# Fitting an antibody to the charged helices of an Lrp/AsnC regulator

How do you get a grip on a surface made largely of long, polar side chains? Lysine, arginine, glutamate and glutamine have tips that are comfortable in water and hydrocarbon stems that can be packed against. A binder can pair with the tip or lean on the stem, but it has to repay any water it displaces.

That was the problem posed by our target, a bacterial transcriptional regulator of the Lrp/AsnC family. The binder was an antibody Fv, edited by a script, and each trial was compared with the best design so far, the incumbent. All the structures and outcomes here came from prediction, and none was measured at the bench.

Target: MAISAYIFVECIQGKALEVNRKLAQIEGVKQSHVVTGPIDVIAFVDAADINLLGKFVVEKIQSIGGVLRTSTNIVTQ

Starting Fv: VH: EVQLVESGGGLVKPGGSLKLSCAASGFTFSKYFMSWVRQTPEKRLEWVAMIFADGDETYYPDSVKGRFTISRDNAKNTLYLQMSSLRSEDTAMYYCAREDAAEGLDYWGQGTLVTVSA VL: DIQMTQSPASQSASLGESVTITCLASQTIYKALAWYQQKPGKSPQLLIYAASKLADGVPSRFSGSGSGTKFSFKISSLQAEDFVSYYCQQDLFTEKTFGGGTKLEIK

H: and L: mark the binder's heavy and light chains, each numbered sequentially, and bare residues belong to the target. One helical stretch of the site presented K15, E18, R21, K22 and Q25, and another E59, K60, Q62 and S63. Hydrophobic side chains came from I12, I26 and I64 in loops, and L68 on a strand.

## Trial 1: H:Y32D + H:F52Y + L:Y49I

The H:Y32D + H:F52Y + L:Y49I mutant was predicted to bind less avidly than the incumbent, our starting design. In CDR-H1, H:32 only grazed Q25 either way, and in CDR-H2 the new tyrosine lay against R21 as phenylalanine had. The framework residue L:Y49 had rested on S63, whereas isoleucine found no lasting contact, and H:F33 shifted from R21 to Q25. Losing the tyrosine's reach may have mattered, but the edits were not separated.

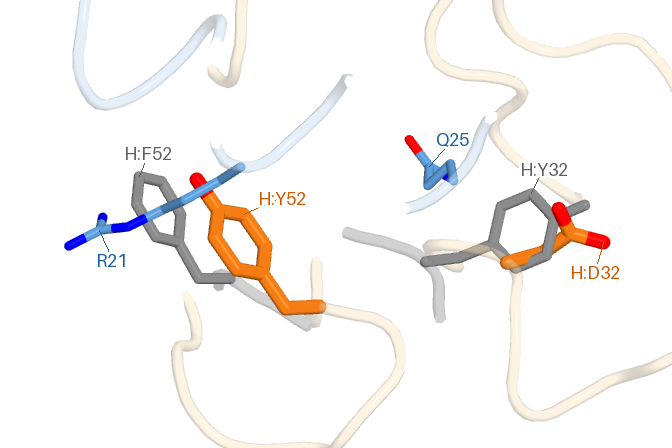
H:F52Y and H:Y32D near R21 and Q25, with old side chains gray, new ones orange and target residues blue. Each close-up shows one of several predicted models, with close polar atoms joined by dashes; a bond that most other predictions lack is treated as absent in the text.

## Trial 2: L:K53R

Computationally, the binder carrying L:K53R bound comparably to the incumbent. This CDR-L2 lysine had hydrogen-bonded to S63. Arginine, with its broad guanidinium group, kept that bond and added a salt bridge to E59. Why no gain? Perhaps the new pair only just repaid its cost in lost hydration. The incumbent stayed.

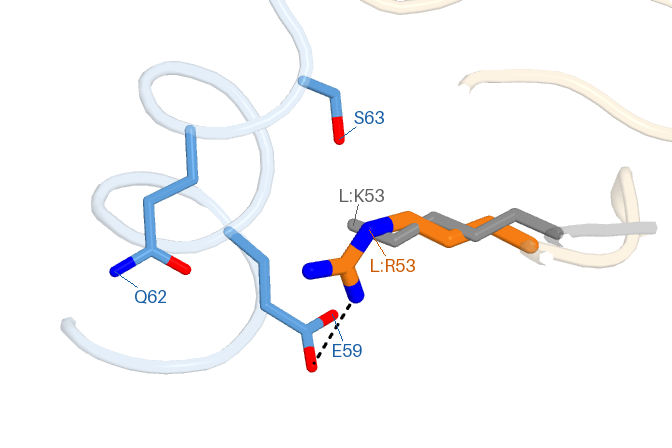
L:K53R with E59, Q62 and S63.

## Trial 3: H:E57W + L:K53S

The modelled interface after H:E57W + L:K53S was far less stable, with no reliable pose. Before the edits, H:E57 in CDR-H2 had brushed L17 and R21, and L:K53 had reached S63. A bulky indole replacing an acid near arginine could have hurt, as could a serine too short to reach its partner.

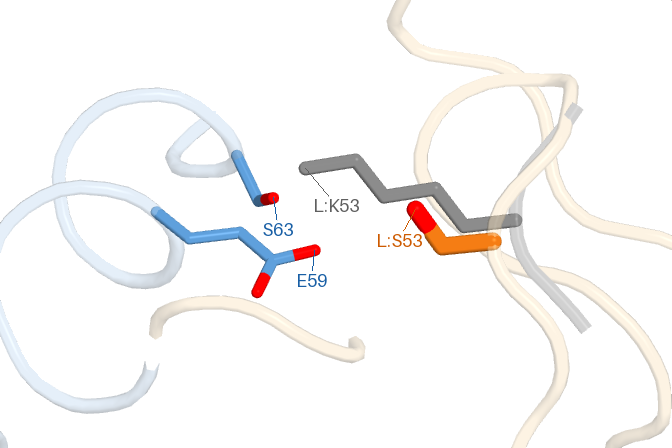
L:K53S with E59 and S63.

## Trial 4: H:F33W + H:A101G + L:T94S

Relative to the incumbent, H:F33W + H:A101G + L:T94S greatly weakened the predicted association, and the complex could not be placed with confidence. H:F33 in CDR-H1 had lain against R21 and K22. H:A101 in CDR-H3 had nestled among K22, Q25 and I64, while L:T94 in CDR-L3 only skimmed K15 and E18. Enlarging one central side chain while deleting another may have spoiled the fit.

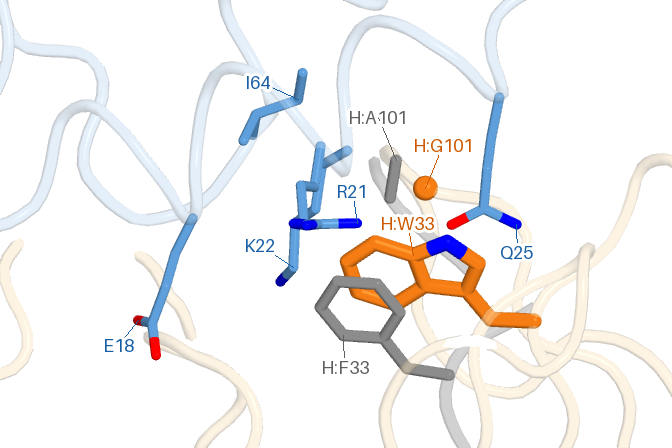
H:F33W and H:A101G with E18, R21, K22, Q25 and I64.

## Trial 5: H:D100G + H:A101G

What happened to predicted binding with H:D100G + H:A101G was that it fell steeply. Again no dependable pose emerged. H:D100 had made only glancing contact with Q25, but adjacent glycines could have loosened CDR-H3, besides removing the methyl group that H:A101 tucked into the target.

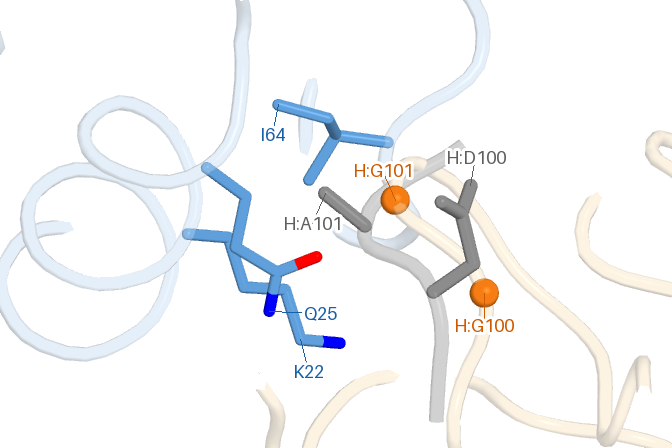
H:D100G and H:A101G laid onto the earlier design's pose, beside K22, Q25 and I64.

## Trial 6: H:A101G + L:K31N

If you made H:A101G + L:K31N, predicted binding went down. This time we had a pose to inspect. Glycine kept the backbone hydrogen bond to Q25 but gave up the packing on K22, Q25 and I64. H:E99 lost its salt bridge to K22, although H:D100 and H:E103 picked up K60. The CDR-L1 asparagine merely grazed Q62, where lysine had made no lasting contact, so the missing methyl was the likelier culprit.

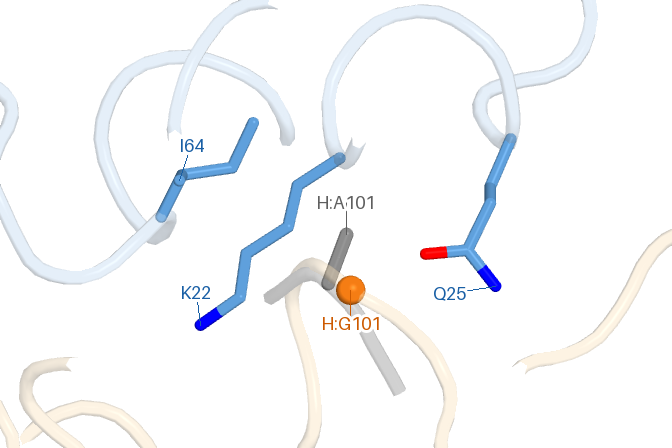
H:A101G with K22, Q25 and I64.

## Trial 7: H:F33Y + H:A101S

The H:F33Y + H:A101S mutant was expected to bind less avidly than the incumbent. Tyrosine traded phenylalanine's packing on R21 and K22 for packing on Q25 and a hydrogen bond to the R21 backbone. Serine kept alanine's neighbours and hydrogen-bonded to Q25 and the K22 backbone, but the H:E99 bridge to K22 disappeared. Hydroxyls must shed water to bind, and these may not have recovered that cost.

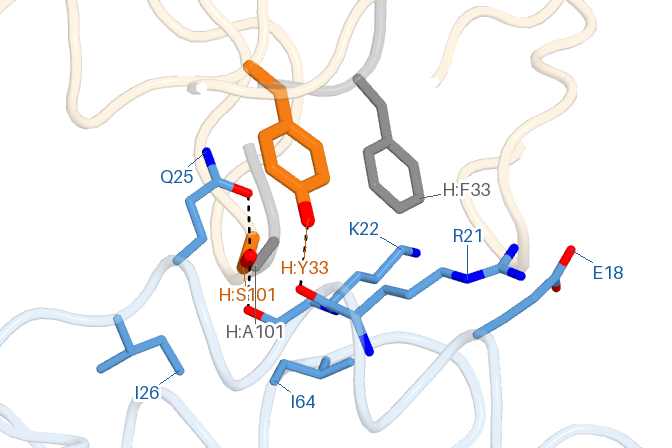
H:A101S and H:F33Y with R21, K22, Q25 and I64.

## Trial 8: H:Y32D + L:F93Y

Computationally, the binder carrying H:Y32D + L:F93Y compared unfavorably with the incumbent. H:32 still hardly met Q25, and in CDR-L3 the tyrosine leaned on K15 just as phenylalanine had. L:L92 gained a backbone hydrogen bond to K15, while H:A101 lost its own to Q25. Both designs containing H:Y32D had now fared worse, so that ring may have supported the loops, though the contacts could not settle it.

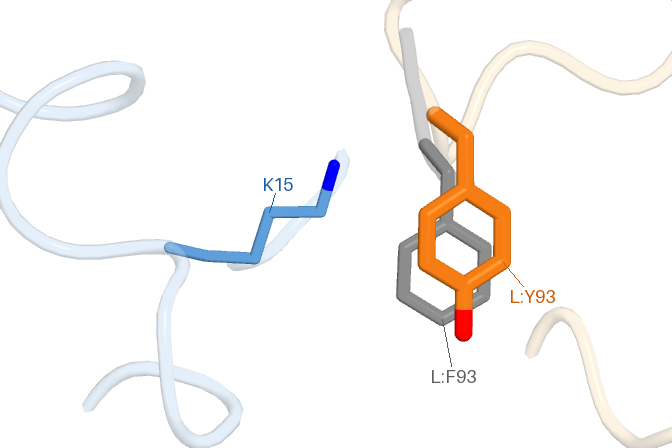
L:F93Y with K15.

## Trial 9: L:K53R + L:T94S

The modelled interface after L:K53R + L:T94S was about as stable as before. Arginine again added E59 to the existing S63 contact, and L:A50 settled against S63. Serine hydrogen-bonded to E18, which threonine had only skimmed. These extra contacts brought no clear benefit, and we still had our starting design as the incumbent.

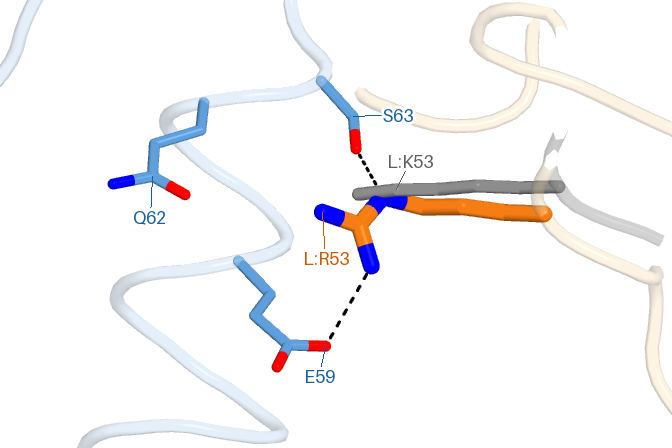
L:K53R with E59, Q62 and S63.

## Trial 10: H:F33R + H:D56K + H:D100P

Relative to the incumbent, H:F33R + H:D56K + H:D100P severely weakened the predicted association, leaving no trustworthy pose. Think about the charges. H:F33 had faced R21 and K22, and H:D56 in CDR-H2 had formed a salt bridge with R21. Making both positive probably set up repulsion, and proline at H:100 may also have distorted CDR-H3.

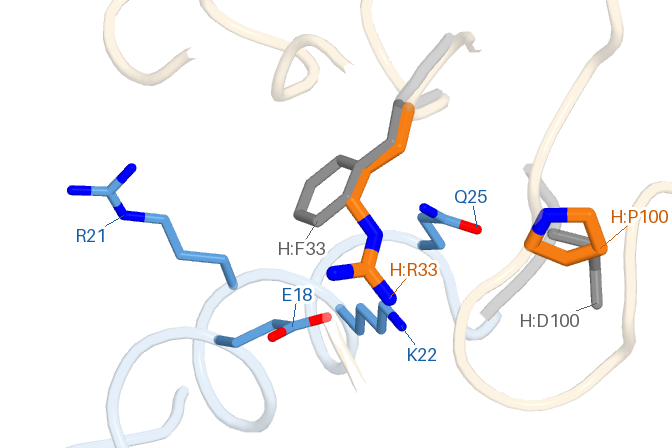
H:F33R and H:D100P laid onto the earlier design's pose, beside R21, K22 and Q25.

## Trial 11: H:A101I

With H:A101I alone, predicted binding dropped sharply. Isoleucine packed on K22 and I26 but lost alanine's hold on Q25 and I64. The disturbance spread: H:D56 and H:E99 lost their bridges to R21 and K22, and H:F33 left R21 for Q25. A new bridge from H:K31 to E27 did not compensate. The branched side chain seemed too bulky for this niche, displacing the heavy chain.

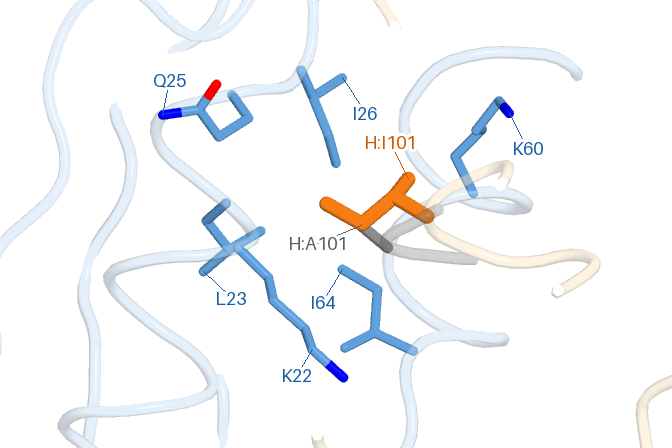
H:A101I with K22, Q25, I26, K60 and I64.

## Trial 12: L:L92F + L:F93I

If you made L:L92F + L:F93I, computed binding declined. At L:92, phenylalanine kept leucine's contact with I12 and added packing and a backbone hydrogen bond to K15. Next door, however, isoleucine scarcely reached K15, which the old ring had lain against. H:D100 gained a bridge to K60. One reading was that L:93 needed to engage the lysine itself, although neither edit was tested alone.

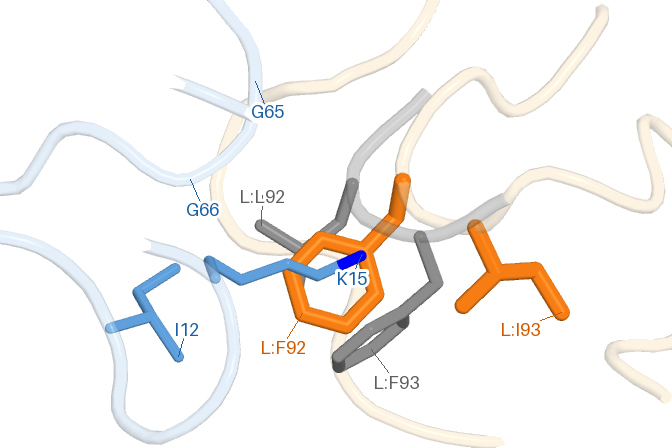
L:L92F and L:F93I with I12, K15, G65 and G66.

## Trial 13: H:D100Y + L:K53R

The H:D100Y + L:K53R mutant was predicted to bind far less avidly than the incumbent. Where aspartate had brushed Q25, tyrosine spread across Q25, I26 and K60 and hydrogen-bonded to the E27 backbone. But H:A101 slid from K22 and Q25 toward I26, and H:A102 from K60 to I64. Arginine made its usual contacts and had been neutral alone, which pointed to the tyrosine unseating the loop.

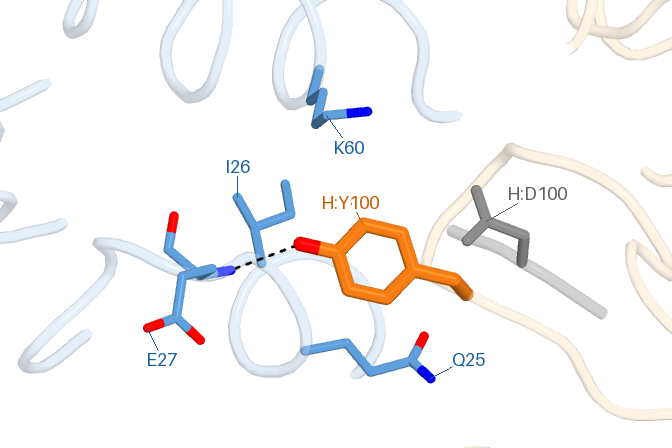
H:D100Y with Q25, I26, E27 and K60.

## Trial 14: H:F52Y + L:K53R + L:F93E

Computationally, the binder carrying H:F52Y + L:K53R + L:F93E compared favorably with the incumbent. H:Y52 preserved the packing on R21, and L:R53 engaged E59 and S63. At L:93, glutamate replaced a ring against K15 with a salt bridge, and the L:L92 backbone also bonded to K15. Charge pairing there was an attractive explanation, though not an isolated one. All three edits went forward in the new incumbent.

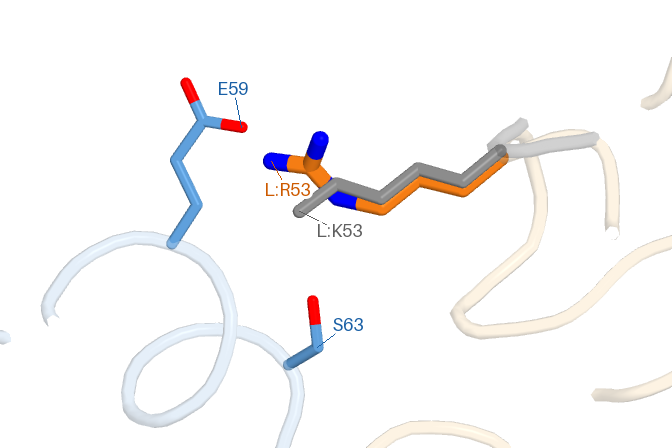
L:K53R with E59 and S63.

## Trial 15: H:A101P + L:T94I

The modelled interface after H:A101P + L:T94I was more stable still, and both edits were kept. Proline retained alanine's packing on K22, Q25 and I64 and extended it to I26 and K60. Its compact ring may have filled the niche and stiffened the loop without isoleucine's crowding.

L:I94 packed on E18, which threonine had only grazed, so it may have shared the credit. H:D100 paired with K60 and H:A102 met S63. The price was the H:E99 bridge to K22 and the backbone hydrogen bonds from H:101 to Q25 and L:92 to K15.

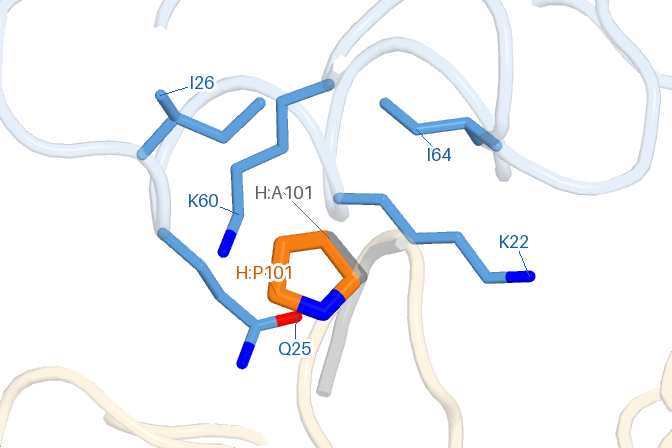
H:A101P with K22, Q25, I26, K60 and I64.

## Trial 16: H:F33D

Relative to the incumbent, H:F33D strengthened the predicted association, and it was kept. Phenylalanine had been lying across R21, K22 and Q25. Aspartate instead formed a salt bridge with R21 and a hydrogen bond to Q25, while L:R53 added a bond to Q62. Meanwhile H:D54, H:D56 and H:E57 all lost their bridges to R21. One well-placed carboxylate apparently served that arginine better than the cluster in CDR-H2.

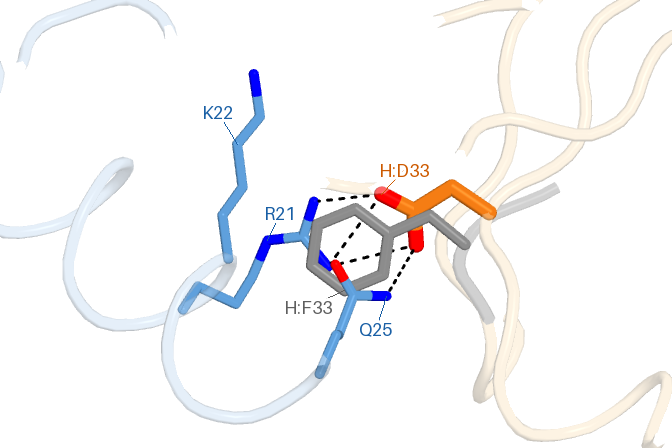
H:F33D with R21, K22 and Q25.

## What the predictions favored

The best design overall combined H:F33D + H:F52Y + H:A101P + L:K53R + L:F93E + L:T94I. It had a confidently modelled interface and was predicted to bind far better than the start.

Final Fv: VH: EVQLVESGGGLVKPGGSLKLSCAASGFTFSKYDMSWVRQTPEKRLEWVAMIYADGDETYYPDSVKGRFTISRDNAKNTLYLQMSSLRSEDTAMYYCAREDPAEGLDYWGQGTLVTVSA VL: DIQMTQSPASQSASLGESVTITCLASQTIYKALAWYQQKPGKSPQLLIYAASRLADGVPSRFSGSGSGTKFSFKISSLQAEDFVSYYCQQDLEIEKTFGGGTKLEIK

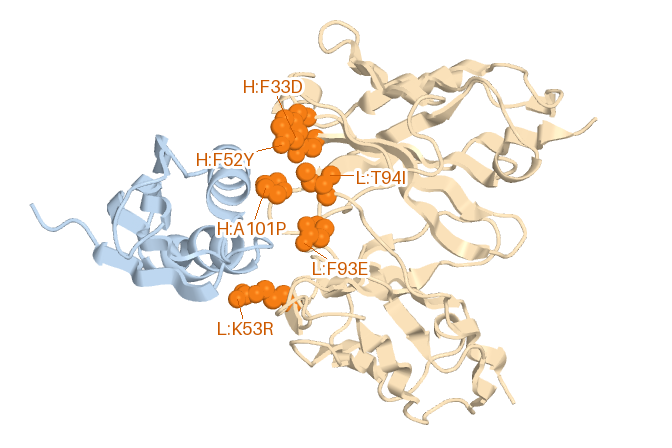
The whole final complex, with the target pale blue, the binder pale orange and side chains that differ from the start as orange spheres.

So what did this target want? The predictions favored acids placed directly against its basic residues: H:D33 at R21, L:E93 at K15, and H:D100 and H:E103 at K60. Among the retained edits, only H:F33D showed a benefit on its own. At the centre, they favored a compact, nonpolar residue at H:101, with proline against K22, Q25 and I26, and H:A102 beside it on K60.

Around that core, the favored design kept aromatic rings at H:52 on R21, L:30 on I12 and L68, and L:49 on S63. L:L92 lay against K15, and the H:K31 backbone bonded to Q25. A long basic side chain at L:53 reached S63, with arginine also engaging E59 and Q62, though that edit was neutral alone. L:I94 was not among the final steady contacts, so its role remained uncertain.

The predictions argued most directly against branched bulk at H:101. From combined edits, they also cautioned against glycine or serine there, replacing H:D100 or H:Y32, larger rings at H:33, and positive charge facing R21 and K22. Above all, they favored matching charges while keeping CDR-H3 seated, over simply accumulating contacts.